Target, a bacterial ArsR family transcriptional regulator: MSKEEKIMTLHPQGKAGVNILKRRYDFIKDFFLKIVQEHGTITFEKLGDMAVDQLTESFDGKVLWYIVTVKLDLEVRGIIERIPKTSPHQLRMKN

Starting minibinder: QLFDDDFLRTLSASELFNIAQTLFLRRFGDNSENINQFDIFMSAFEDDDLYADFLAFIIQQLQAGAFDDDDPLDFLDKTYIEFRRRRAQ

All structures and effects on binding here were computed from predicted interfaces, not measured.

## Design 1

The first mutation was Y to L at position 80, where tyrosine lay against target L64. The design underperformed the start badly in silico. Leucine still reached L64, but binder D48 and D49 lost backbone hydrogen bonds to target H89 and S87. The larger ring may have steadied the whole binding pose.

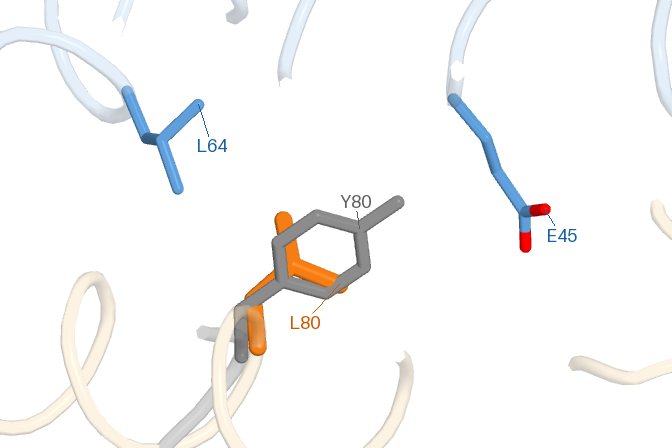
Y to L at position 80 near target E45 and L64, with the old side chain gray, the new one orange and target residues blue. Here and below, any dashes link polar atoms that lie close in one sampled model; the text counts only contacts that most of the models share.

## Design 2

F to L at position 45 replaced a ring touching target F44. Affinity was expected to fall sharply. Leucine kept that contact, but binder A44 lost it and binder D48 lost its hydrogen bonds to target H89. An aromatic partner probably suited F44 better.

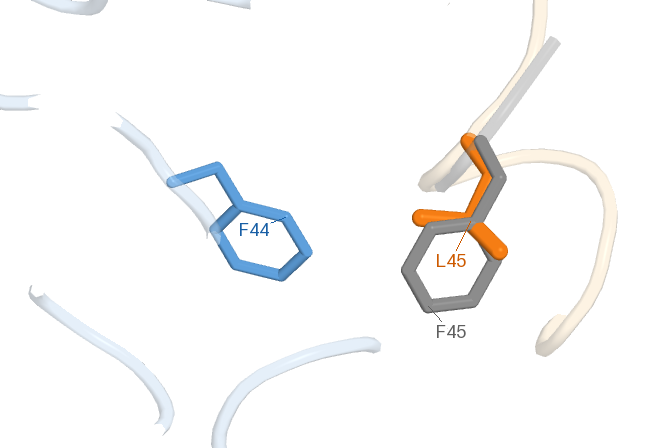
F to L at position 45 beside target F44.

## Design 3

This design combined D to Q at positions 48 and 74 with D to V at position 77. The aspartates had, respectively, hydrogen-bonded to target H89, paired with K62, and bonded to the L64 and W65 backbone. It greatly underperformed in silico. No reliable binding pose emerged, and no single mutation could be blamed.

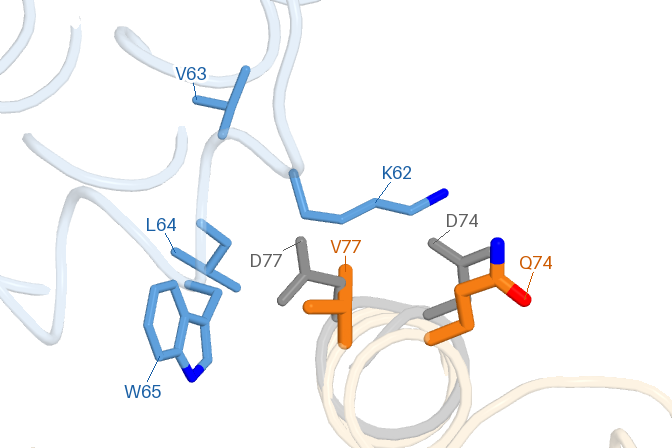
D to V at position 77 and D to Q at position 74 near target K62, L64 and W65.

## Design 4

F to L at position 41 came with E to I at position 46 and R to K at position 84. F41 had touched target W65 and V68, E46 had made a backbone hydrogen bond to target R82, and R84 had bridged target E45 and D49. A large reduction in affinity was expected. Isoleucine kept the backbone bond, but leucine only grazed the target and lysine paired with D49 alone. Either loss could have mattered.

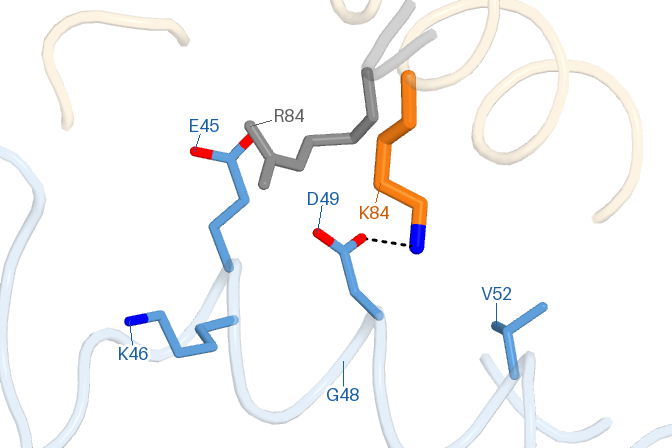
R to K at position 84 near target E45 and D49.

## Design 5

A to I at position 44 enlarged a residue resting against target F44 and V68. In silico, it underperformed by a wide margin. Isoleucine also reached target K71, but binder F45 left target F44 and binder D48 lost its H89 hydrogen bonds, suggesting that the bulk displaced its neighbors.

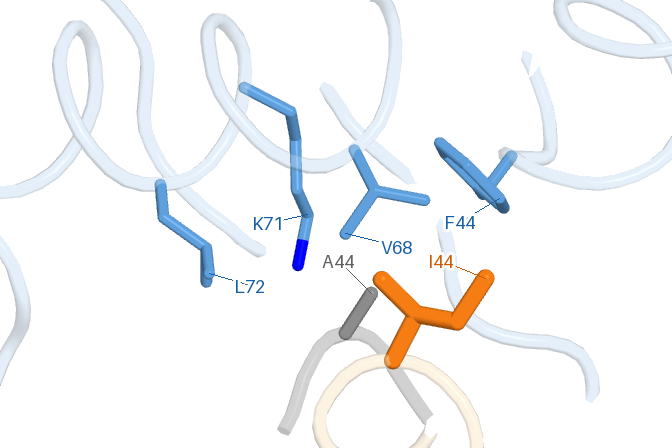
A to I at position 44 among target F44, V68, K71 and L72.

## Design 6

S to D at position 43 replaced a serine that only brushed target H11 and L72. The mutation was expected to enhance affinity and was carried forward. Aspartate hydrogen-bonded to H11 and formed a salt bridge with target K15, while binder N36 gained bonds to the nearby target backbone. Negative charge apparently suited this basic loop.

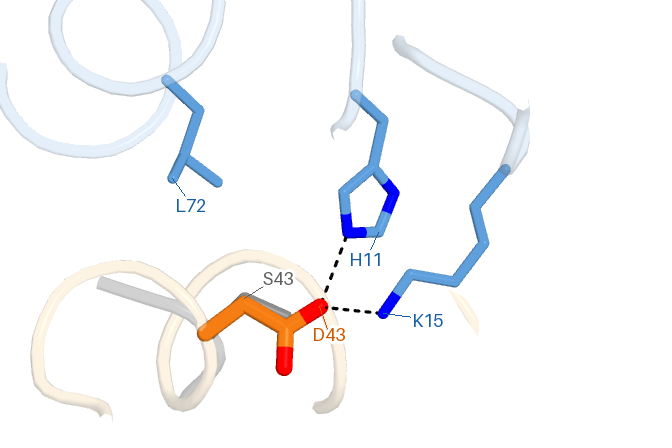
S to D at position 43 near target H11, K15 and L72.

## Design 7

Next came A to V at position 44. Alanine now touched target F44, V68 and L72, with a backbone hydrogen bond to K71. The design severely underperformed the best design so far in silico. Valine kept the hydrophobic contacts but lost the bond, so even a small branch seemed too much.

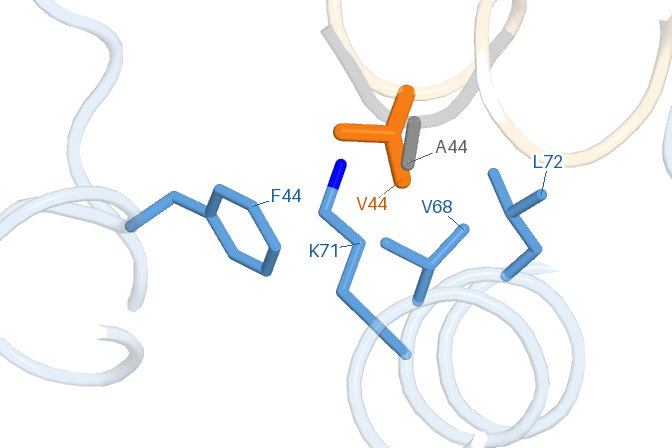
A to V at position 44 among target F44, V68, K71 and L72.

## Design 8

N to T at position 36 changed a residue that touched target A16 and hydrogen-bonded to the A16 and G17 backbone. It outperformed in silico, becoming the best design so far. Threonine kept only the A16 contact, while binder I40 gained target V18 and binder D48 gained target P88. A closer fit may have outweighed the lost bonds.

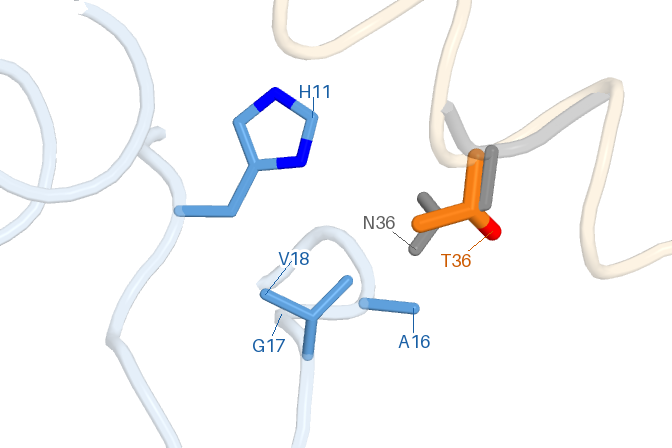
N to T at position 36 near target A16, G17 and V18.

## Design 9

The mutations were I to Y at position 40, A to W at position 44 and D to Y at position 74. I40 had nestled among target H11, G17, V18, W65, T69 and L72, A44 had lain against target F44, V68 and L72, and D74 had paired with target K62. Expected affinity dropped steeply. The binder could not be placed with confidence; crowding was plausible, though no mutation was isolated.

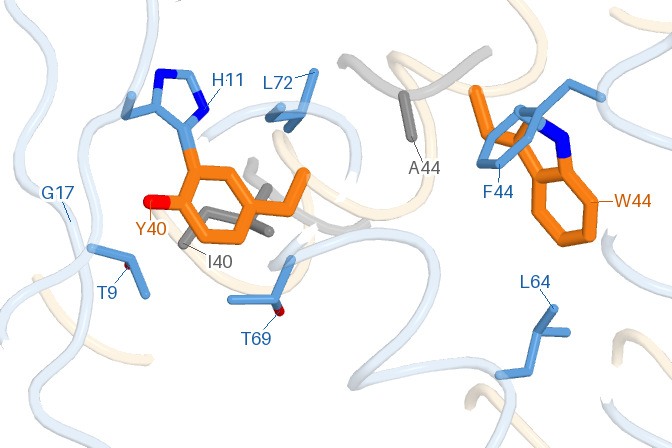
I to Y at position 40 and A to W at position 44 near target H11, F44, T69 and L72.

## Design 10

D to H at position 48 removed an aspartate that touched target P88 and hydrogen-bonded to H89, despite lying near the like-charged target E45. This was expected to reduce affinity. Histidine found no stable partner, and binder R84 lost its E45 salt bridge. Aspartate's hydrogen bonds were probably worth the repulsion.

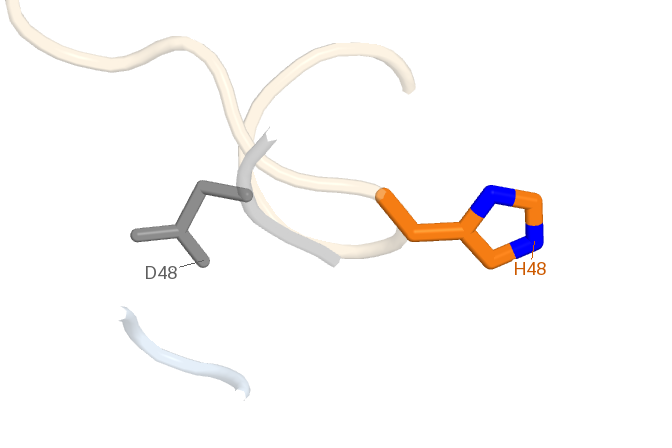
D to H at position 48, with the old binder laid onto the new pose and no target residue close enough to draw.

## Design 11

D to A at position 77 trimmed a residue that touched target L64 and hydrogen-bonded to the L64 and W65 backbone. The design matched the best design so far in silico and was not kept. Alanine retained only the L64 contact. The bonds seemed dispensable, although a new salt bridge from binder D47 to target R82 may have compensated.

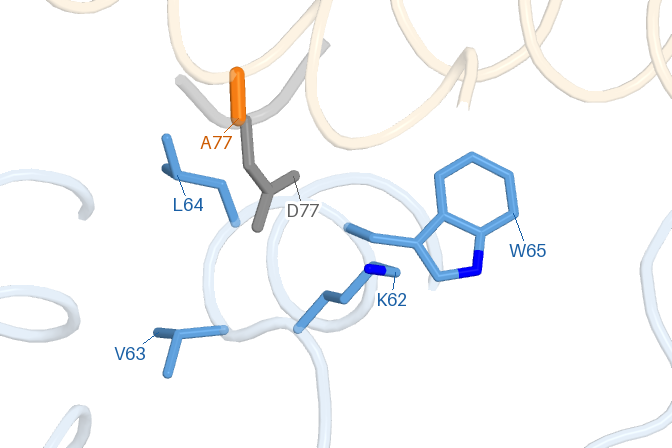
D to A at position 77 near target L64 and W65.

## Design 12

T to K at position 36 lengthened the side chain touching target A16. It underperformed heavily in silico. Lysine added a hydrogen bond to the target's G17 backbone, but binder I40 lost target V18 and L72. Again, I40's fit appeared to matter more than bonding to this loop.

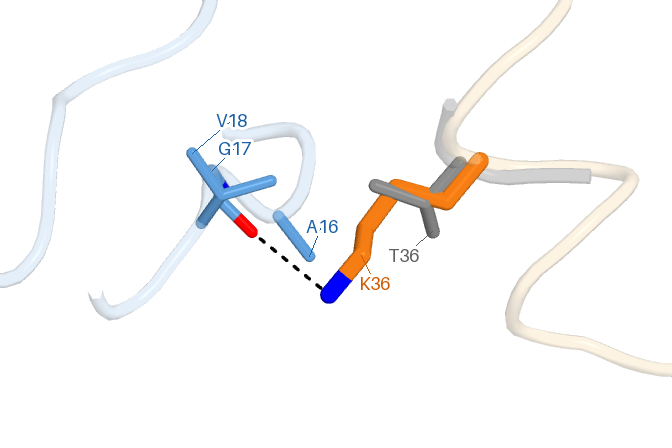
T to K at position 36 near target A16, G17 and V18.

## Design 13

D to N at position 49 joined L to V at position 73 and D to V at position 77. These residues had engaged target S87, W65, and the L64 and W65 backbone, respectively. Expected affinity was essentially unchanged, and the mutations were dropped. Asparagine made no lasting contact, while the valines touched W65 and L64. Small hydrophobic residues apparently sufficed at 73 and 77.

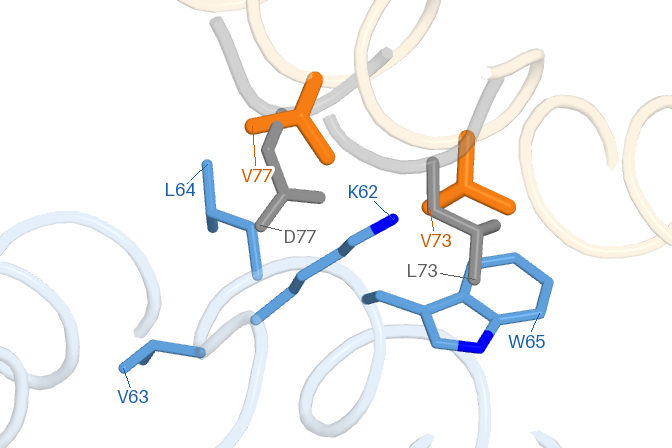
D to V at position 77 and L to V at position 73 near target L64 and W65.

## Design 14

This design made F to I at position 41, D to V at position 77 and I to F at position 81. All the original residues had touched target L64, with F41 also reaching W65 and V68, D77 the W65 backbone, and I81 V52. A major loss of affinity was expected, and no trustworthy pose was found. Since valine at 77 had been tolerated, suspicion fell on the other mutations.

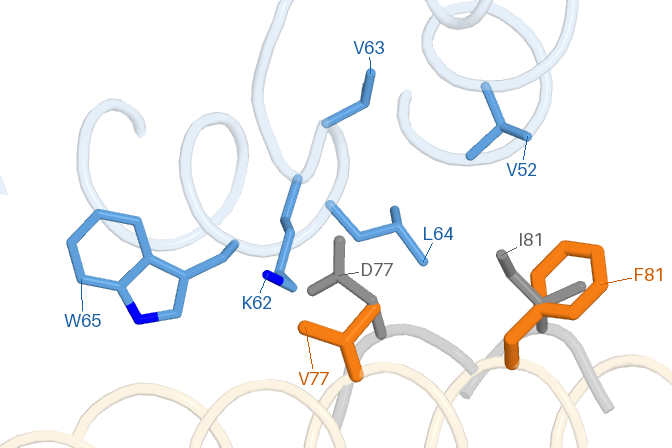
D to V at position 77 and I to F at position 81 near target V52, L64 and W65.

## Design 15

D to E at position 43 accompanied A to P at position 44 and L to I at position 73. D43 had bonded to target H11, K15 and R82, A44 to target K71, and L73 had touched target W65. The combination underperformed markedly in silico. Glutamate lost those bonds and approached the negative target E75, proline lost the K71 bond, and isoleucine kept W65. Binder I40 also lost much of its packing. Positions 43 and 44 were the likelier causes.

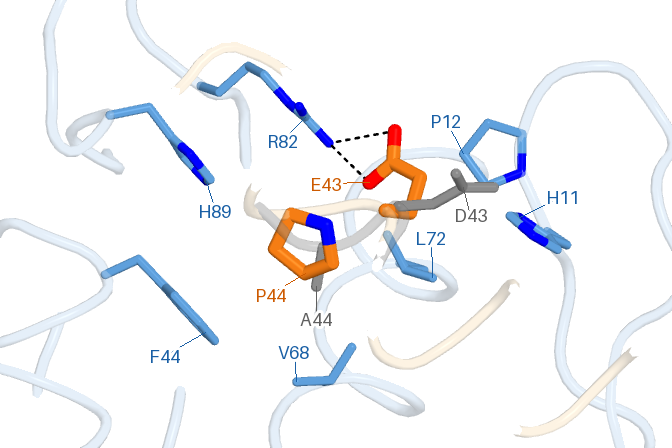
A to P at position 44 and D to E at position 43 near target H11, F44, V68 and L72.

## Design 16

R to N at position 84 replaced the arginine bridging target E45 and D49. This was expected to reduce affinity greatly. Asparagine touched E45 but formed no salt bridge. Although binder R87 picked up E45, the acidic pair seemed to need a long, positive side chain at 84.

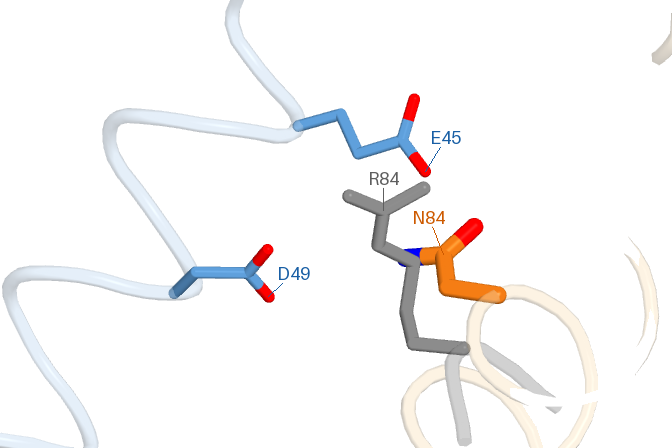
R to N at position 84 beside target E45 and D49.

## Design 17

The mutations were F to W at position 45, D to G at position 47 and D to S at position 49. F45 had touched target F44 and V68, D47 had skimmed target R82, and binder D49 had hydrogen-bonded to target S87. The design outperformed in silico, and all were carried forward. Tryptophan lay across target F44 and E45, serine bonded to S87 through side chain and backbone, and glycine stayed marginal. The broader ring or reduced negative charge may have helped, but their effects were not separated.

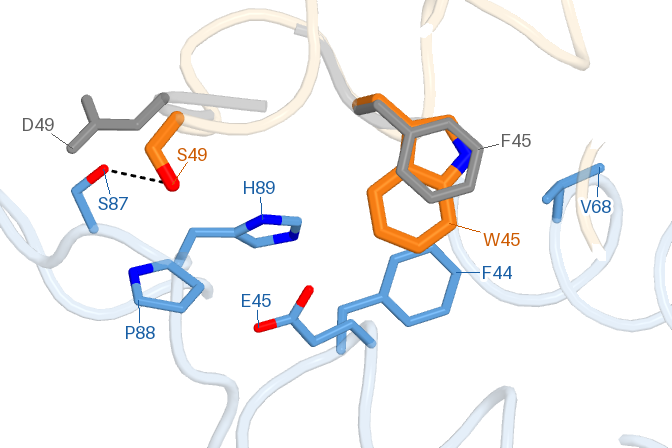
F to W at position 45 and D to S at position 49 near target F44, E45 and S87.

## Design 18

L to F at position 73 altered a residue touching target K62 and W65. Much lower affinity was expected. Phenylalanine kept both contacts, but binder I40 and F41 lost target V18 and V68, respectively. With valine tolerated earlier, the ring's bulk may have shifted the binder.

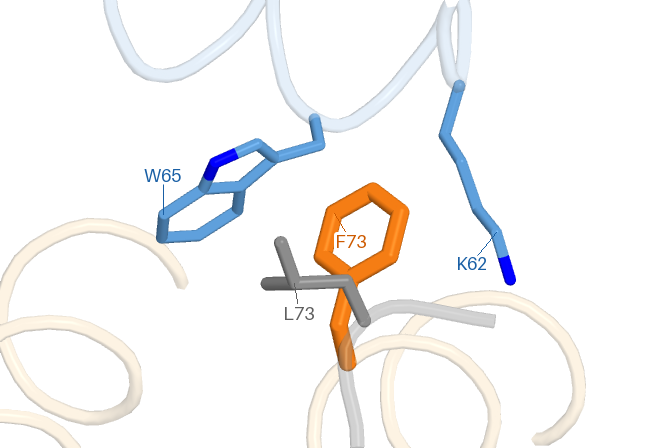
L to F at position 73 beside target K62 and W65.

## What the predictions favored

Design 17 was the best overall and far outperformed the start in silico, with a confidently predicted interface. It carried T36, D43, W45, G47 and S49.

Final sequence: QLFDDDFLRTLSASELFNIAQTLFLRRFGDNSENITQFDIFMDAWEGDSLYADFLAFIIQQLQAGAFDDDDPLDFLDKTYIEFRRRRAQ

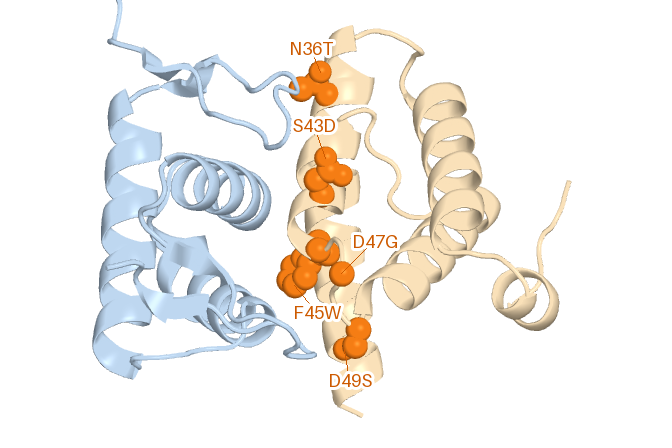
The final complex, with the target pale blue, the binder pale orange and side chains differing from the start as orange spheres.

The predictions favored a snug hydrophobic center: binder I40, F41 and a small A44 against target W65, V68 and L72, an aromatic residue at 45 beside target F44, and Y80 and I81 by target L64. Positions 40, 41 and 81 were varied only in combinations, so their preferences were less certain.

Around this center, they favored a compact threonine at 36, aspartate at 43 for target H11 and K15, aspartate at 48 for target H89, and arginine at 84 for target E45 and D49. Binder positions 49 and 77 were more forgiving. The changes to avoid were anything larger than alanine at 44, lysine at 36, a ring at 73, leucine at 45 or 80, and loss of the charge at 48 or 84.